The target was a STAS/SEC14 domain-containing protein from Cyanophyceae.

Target sequence: MPTQINAPPAIDYAPLELQGELIAMQELTIEELLTIAQSQIPESQQELHFQLLEKNQNNQLSESDRLLLKSLRVSADYLMLKKAYAYALLKWRGFSLPDFEQLV

Starting minibinder: LTKEEEEYKVKLLTASVAREHANKIQDGKKFSEVSFKEFKKMVKLFGGGNPITKKDLRKAHKEFKKLP

This is the structural model for those sequences.
Amino acid sequence: MPTQINAPPAIDYAPLELQGELIAMQELTIEELLTIAQSQIPESQQELHFQLLEKNQNNQLSESDRLLLKSLRVSADYLMLKKAYAYALLKWRGFSLPDFEQLV
Amino acid sequence: LTKEEEEYKVKLLTASVAREHANKIQDGKKFSEVSFKEFKKMVKLFGGGNPITKKDLRKAHKEFKKLP
Repeated sequence: MPTQINAPPAIDYAPLELQGELIAMQELTIEELLTIAQSQIPESQQELHFQLLEKNQNNQLSESDRLLLKSLRVSADYLMLKKAYAYALLKWRGFSLPDFEQLV
Repeated sequence: LTKEEEEYKVKLLTASVAREHANKIQDGKKFSEVSFKEFKKMVKLFGGGNPITKKDLRKAHKEFKKLP
């Protein structure tokens, strides 16, 4: 059986300050990686984020709303990066992925 | 939002999709050959409810196509 002696999926596209956390993901189990890959932003947080984006579009965003929106955007974008890397790690380990195109 | 915050978001979006596309380069398709439609589809796969604007997607796609 050929072993996976290739380097794990590259992380150098990611911001430098996040690369350590992505490297740590290389040690996760299949079960842990699946949990990350299938994770979603909590629905209440998605609704709040949507409401703040609507306020921003209408120029109604207070300073406290602006800080919250910034935090929600960073959190959401970071989760997306982790999900994408988890997906890549699962593929790299030879896990069959036809159902992952249905992940949201 | 500030220019720095916008650039950081573009970096995160680009990195997220570049990882998935790297597997497709083994199938002979270059980063520059990925259409906006395909790029948007890949971003949507990992979004998990992230409300990403078309403006952000366009900026990220532009940077993605510059990857080696």

All structures and binding changes described here are a computational model's predictions, not experimental observations.

## Mutant 1: K9R

K9, in the binder's first helix, formed a salt bridge with target D77 while lying near the like-charged target R73. Arginine came out ahead in the prediction, and this mutant became the template for further mutations. R9 kept the bridge and added packing against both target residues, so its broad guanidinium group may have fitted better despite the nearby positive charge.

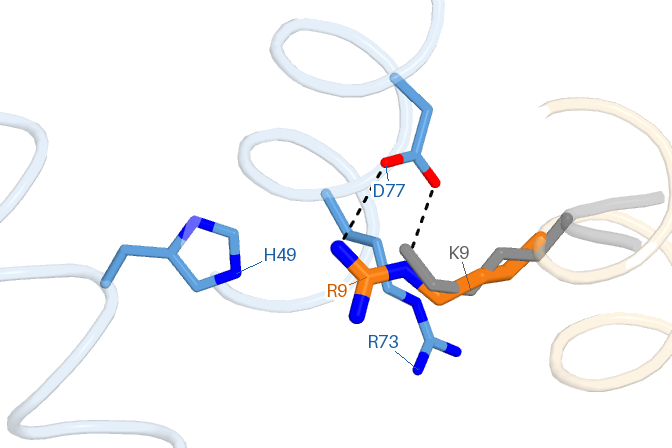
K9R beside target H49, R73 and D77, with the old side chain gray, the new one orange and target residues blue. Throughout, dashed lines are the polar contacts of just the one model drawn; the description keeps to bonds found in a majority of the models.

## Mutant 2: L12M and R19I

In the same helix, L12 touched target P15 and D77, while R19 lay against target P9, A84, Y85 and A88 and hydrogen-bonded to the A10 backbone. The pair came out far ahead in the prediction, and both joined the template.

M12 kept the old contacts and also reached target L18 and L81, while I19 settled against target A14 and Y85. A flexible methionine and a compact, uncharged isoleucine plausibly suited this largely nonpolar surface, though neither was tested alone.

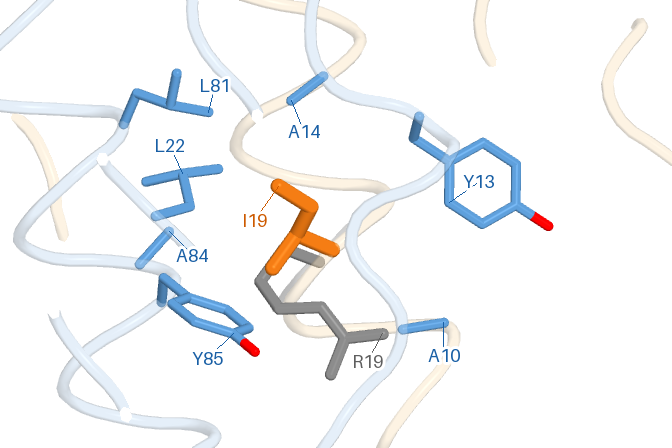
R19I among target A10, Y13, A14, L81, A84 and Y85.

## Mutant 3: R9P and L67A

Binder R9 bridged to target D77 and leaned on R73, and L67, in the binder's tail, rested on target Y13. These mutations were expected to hurt badly and were dropped. P9 still touched target R73 but had no salt bridge, and A67 only grazed Y13. Proline also lacks the backbone NH that a helix uses for hydrogen bonding, which may have compounded the losses.

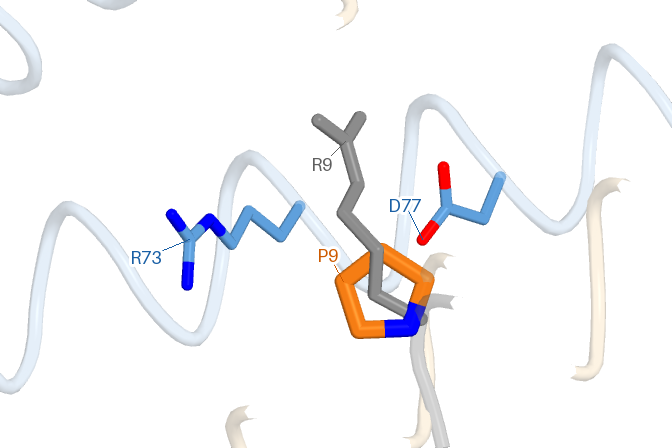
R9P next to target R73 and D77.

## Mutant 4: E20F and K24V

Late in the binder's first helix, E20 formed a salt bridge with target K91, which K24 only brushed. The double mutant came out ahead in the prediction and became the template.

F20 packed against target Y87. V24 met target Y87, A88 and F100, and its backbone hydrogen-bonded to K91. Covering this aromatic patch probably outweighed the lost salt bridge, although the credit belongs to the pair.

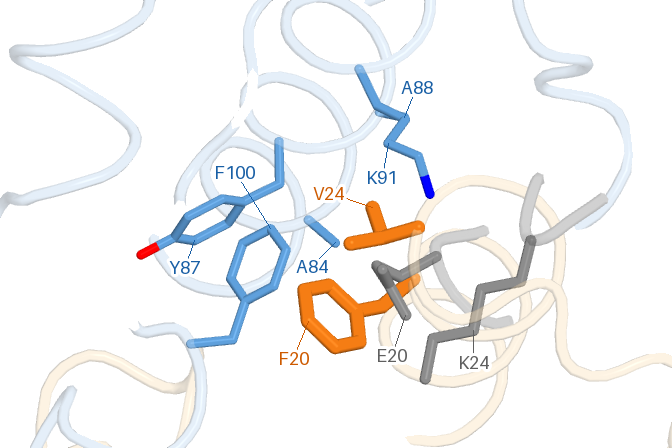
E20F and K24V near target Y87, A88, K91 and F100, with the old binder laid onto the new pose.

## Mutant 5: L1K and E6K

The binder's N-terminal L1 touched target L69, K70 and R73, and E6, in the first helix, paired with that same arginine. The two lysines came out about level with the template in the prediction and were not kept. Neither held a steady target contact, but binder E5 gained salt bridges to target R66 and R73, which may have compensated.

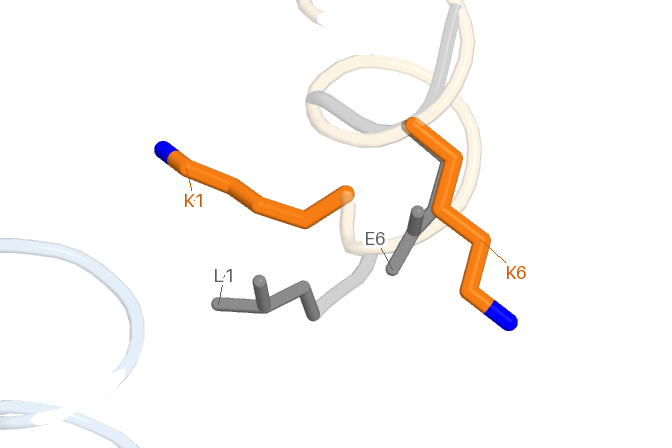
L1K and E6K, with the old binder laid onto the new pose and no target residue close enough to draw.

## Mutant 6: F20L

The ring of binder F20 rested on target Y87. Leucine was expected neither to help nor to hurt, so phenylalanine stayed. L20 reached both target A84 and Y87, suggesting that an aliphatic side chain could serve here as well as an aromatic one.

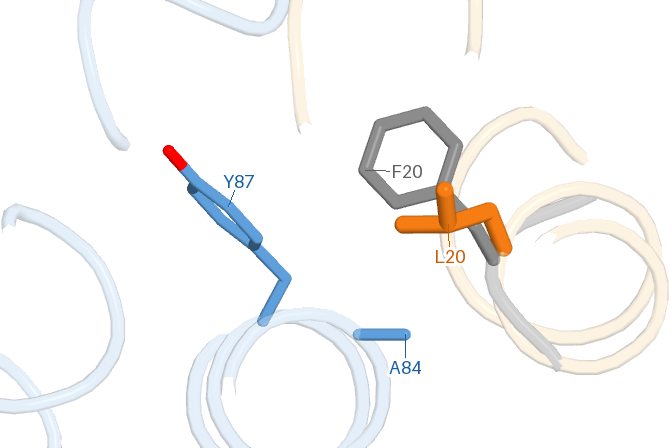
F20L beside target A84 and Y87.

## Mutant 7: Y8I and I19A

On the binder's first helix, Y8 packed against target P15 and E17 and hydrogen-bonded to the latter, while I19 contacted target Y13, A84 and Y85. This mutant fell behind in the prediction and was set aside. I8 had no stable partner, and A19 hardly reached target Y13 and A84. Both side chains were probably too short, and either could account for the result.

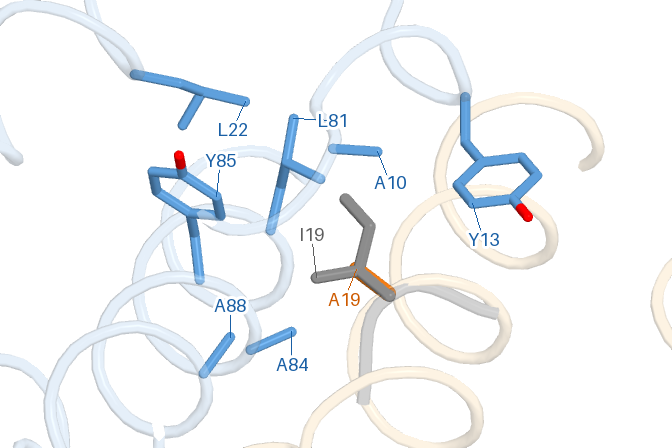
I19A surrounded by target Y13, L81, A84, Y85 and A88.

## Mutant 8: R9V and G49N

Binder R9 engaged target R73 and D77. G49, in the loop after the binder's second helix, lay just within reach of target Q40, I41 and Q46. The combination was expected to hurt, and the template stood.

V9 made only glancing contact, whereas N49 packed against all three of its target neighbours and formed hydrogen bonds. Those gains apparently did not repay the loss of the salt bridge, of glycine's flexibility, or of both.

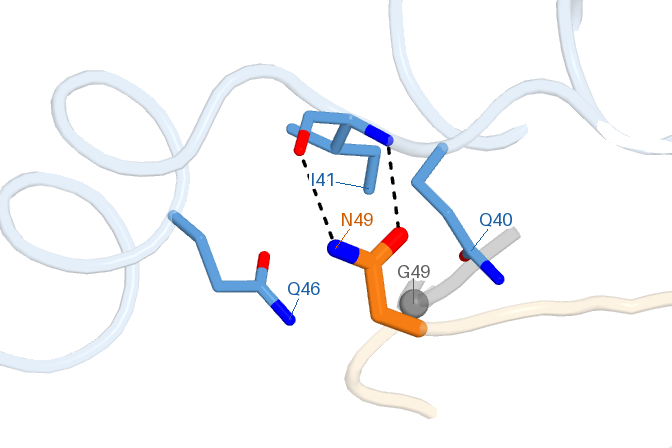
G49N alongside target Q40, I41 and Q46.

## Mutant 9: I19R and G48N

Binder I19 sat against target Y13, A84 and Y85, and the loop residue G48 shared a backbone-to-backbone hydrogen bond with target I41. The mutant came out far behind in the prediction and was discarded.

R19 regained its bond to the target's A10 backbone and touched Y13, Y85 and A88, but it put a charge back on a mostly nonpolar patch. N48 touched target Q40, and the I41 bond was gone. A cost for arginine would agree with mutant 2, though the loop change may have mattered as much.

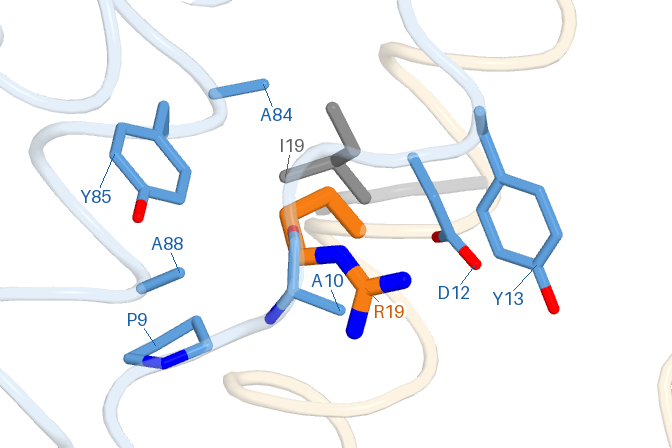
I19R near target P9, A10, Y13, A84, Y85 and A88.

## Mutant 10: F46L

From the binder's second helix, F46 covered target M80, A84 and Y87. Leucine left the prediction essentially unchanged and was not adopted. It touched the same residues, so nonpolar bulk seemed to matter more than the ring itself.

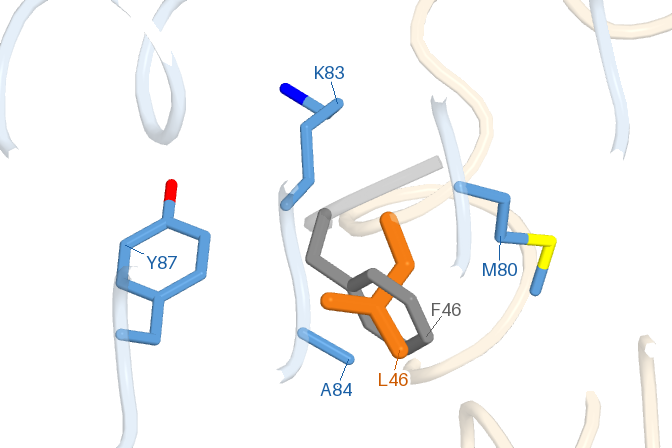
F46L facing target M80, K83, A84 and Y87.

## Mutant 11: S16Y and N50K

S16, midway along the binder's first helix, nestled against target M80 and L81 and hydrogen-bonded to the L81 backbone. In the binder's loop, N50 touched target A76 and M80 and hydrogen-bonded to D77. Together the mutations were expected to hurt severely, and neither was kept.

Y16 retained the packing without the hydrogen bond, while K50 left its old partners and merely skimmed target Q46. Crowding between the helices and the loss of a loop anchor were both plausible causes.

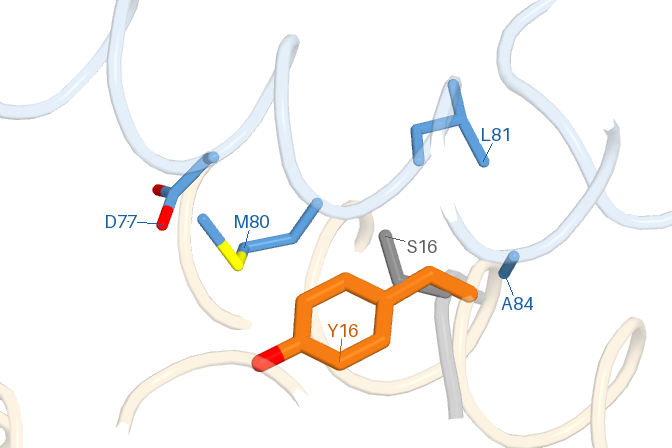
S16Y against target D77, M80, L81 and A84.

## Mutant 12: S16F and G49T

Binder S16, with its close fit to target M80 and L81, was now mutated together with G49, which lightly touched target Q40, I41 and Q46. The pair finished behind the template in the prediction and was dropped.

F16 added contact with target A84 but lost serine's hydrogen bond, and T49 bonded to target Q46. Binder L13 and F20 lost their packing on target M80 and Y87, respectively. The ring may have wedged the helices apart, although its effect was not isolated.

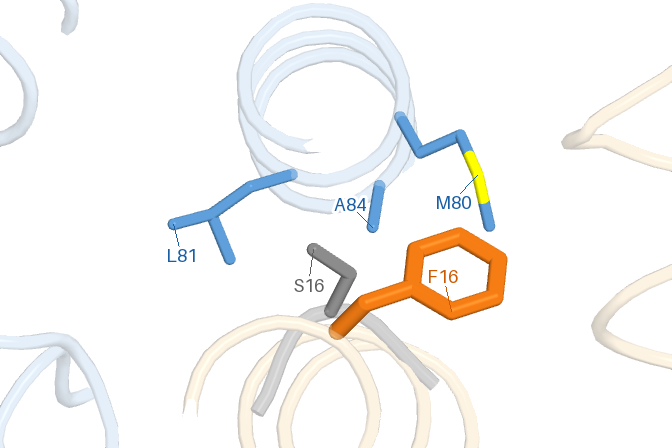
S16F beside target M80, L81 and A84.

## Mutant 13: I52Y

The binder's loop residue I52 had only a marginal contact with target M80. Tyrosine came out roughly even in the prediction, so the template was unchanged. Y52 packed against M80 and hydrogen-bonded to target D77, but binder S16 lost its bond to target L81, perhaps cancelling the gain.

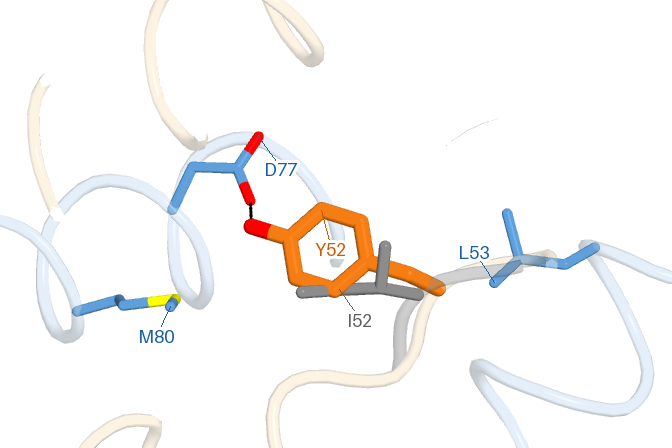
I52Y near target L53, D77 and M80.

## Mutant 14: N23Y

Toward the end of the binder's first helix, N23 lay against target P9 and A88. The mutation was expected to make little difference and was not carried forward. Y23 kept both contacts, packed against target A10 and hydrogen-bonded to its backbone. The contacts did not explain why these additions brought no benefit.

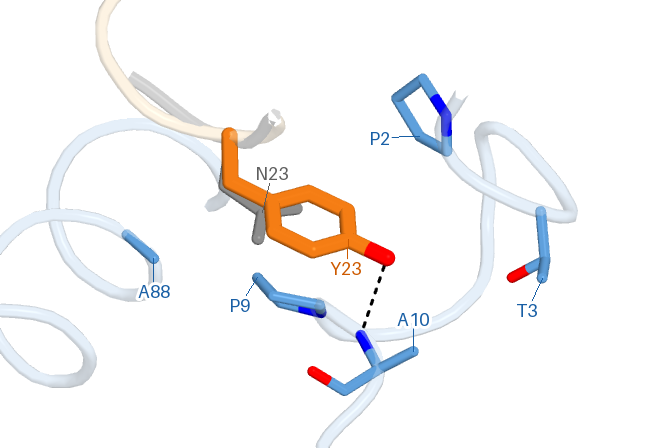
N23Y among target P2, T3, P9, A10 and A88.

## Mutant 15: G49S

This time binder G49, at the fringe of target Q40, I41 and Q46, was mutated alone. Serine came out behind in the prediction, and glycine stayed.

S49 hydrogen-bonded to target Q46, but binder Y8, S16 and I19 each lost an interaction. Glycine allows backbone angles that other residues disfavor, so a side chain here may have reshaped the loop and shifted the binder. That would also fit the mutants carrying asparagine and threonine.

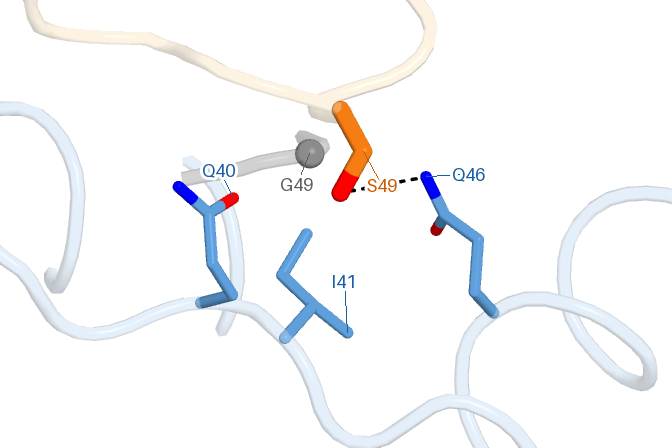
G49S next to target Q40, I41 and Q46.

## Mutant 16: K11R and T53W

K11, in the binder's first helix, rested on target P15, while the loop residue T53 scarcely reached target L53 and Q57. These mutations were expected to hurt and were left out. R11 kept the P15 contact and W53 packed against target L53, but binder Y8 lost its hold on target P15 and E17. That loss may explain the result, though it could not be assigned to either mutation.

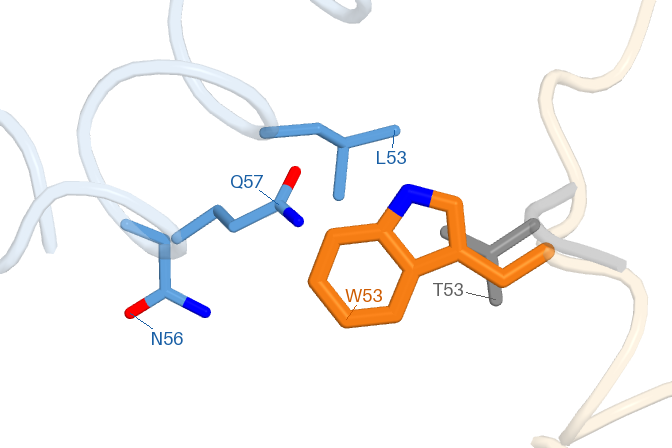
Binder T53W beside target L53, N56 and Q57.

## Mutant 17: A15L and A18T

Both alanines faced target Y13 from the binder's first helix. The mutant ended up behind in the prediction, leaving the template as it was. Both new residues still touched Y13, and L15 also reached target A14 and L81, yet binder Y8 again came away from target P15 and E17. Extra bulk may have displaced the helix, and threonine is also a poorer helix former than alanine.

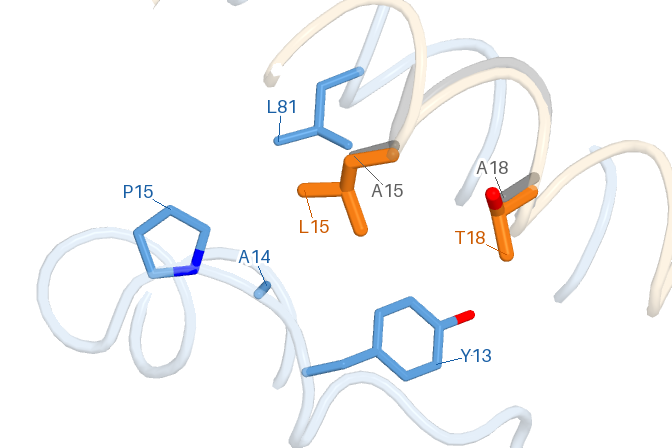
A15L and A18T near target Y13, A14, P15 and L81.

## Mutant 18: E5S

Early in the binder's first helix, E5 packed against target K70 and formed a salt bridge with it. Serine came out about even in the prediction and was not retained. S5 only brushed target R73. The bridge was probably worth little, as is common for charge pairs at an interface's edge, where water competes.

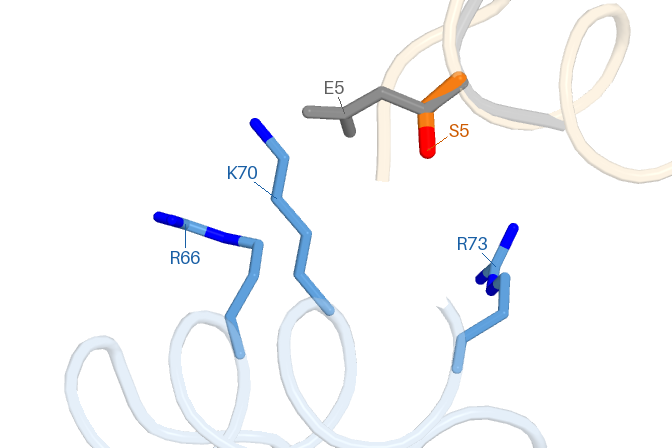
E5S beside target R66, K70 and R73.

## Mutant 19: N50S

Binder N50 tied its loop to target A76, M80 and D77. Serine was expected to hurt, so asparagine remained. S50 made only faint contact with target I41, H49 and A76 and was probably too short to replace the amide's bond to D77. Lysine had also failed to keep that bond. Binder Y8 lost its target contacts too, so the cost may not have been purely local.

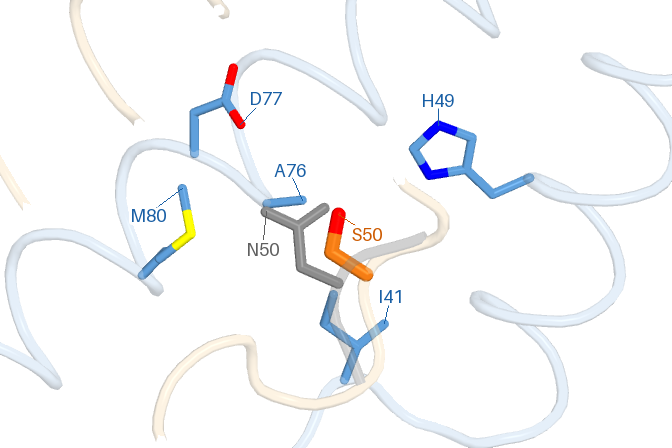
N50S among target I41, H49, A76, D77 and M80.

## The resulting design

The best design overall was mutant 4, which carried K9R, L12M, R19I, E20F and K24V. It came out far ahead of the start in the prediction, with a confidently modelled interface.

Final sequence: LTKEEEEYRVKMLTASVAIFHANVIQDGKKFSEVSFKEFKKMVKLFGGGNPITKKDLRKAHKEFKKLP

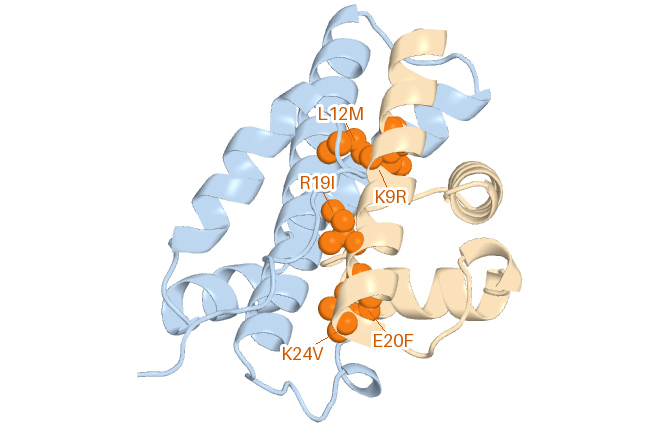
The whole final complex, with the target pale blue, the binder pale orange and side chains that differ from the start as orange spheres.

## What the predictions favored

The predictions favored a largely nonpolar face on the binder's first helix. That meant methionine at 12 against target P15, L18 and L81, isoleucine at 19 against target Y13, A84 and Y85, and hydrophobic residues at 20 and 24 around target Y87. Either phenylalanine or leucine served at binder positions 20 and 46.

Around that core, they favored arginine at binder position 9 and asparagine at 50, both engaging target D77, and tyrosine at 8 reaching target P15 and E17. Small residues were preferred at binder positions 15, 16 and 18, and glycines at 48 and 49. Single mutations supported the choices at 9, 49 and 50, while the other preferences rested on paired changes. Binder positions 1, 5, 6, 23 and 52 tolerated the substitutions tried.

By the same predictions, the things to avoid in the binder were proline or valine at 9, arginine or alanine at 19, aromatic rings at 16, and replacements in the G48 to N50 stretch, even those that added contacts.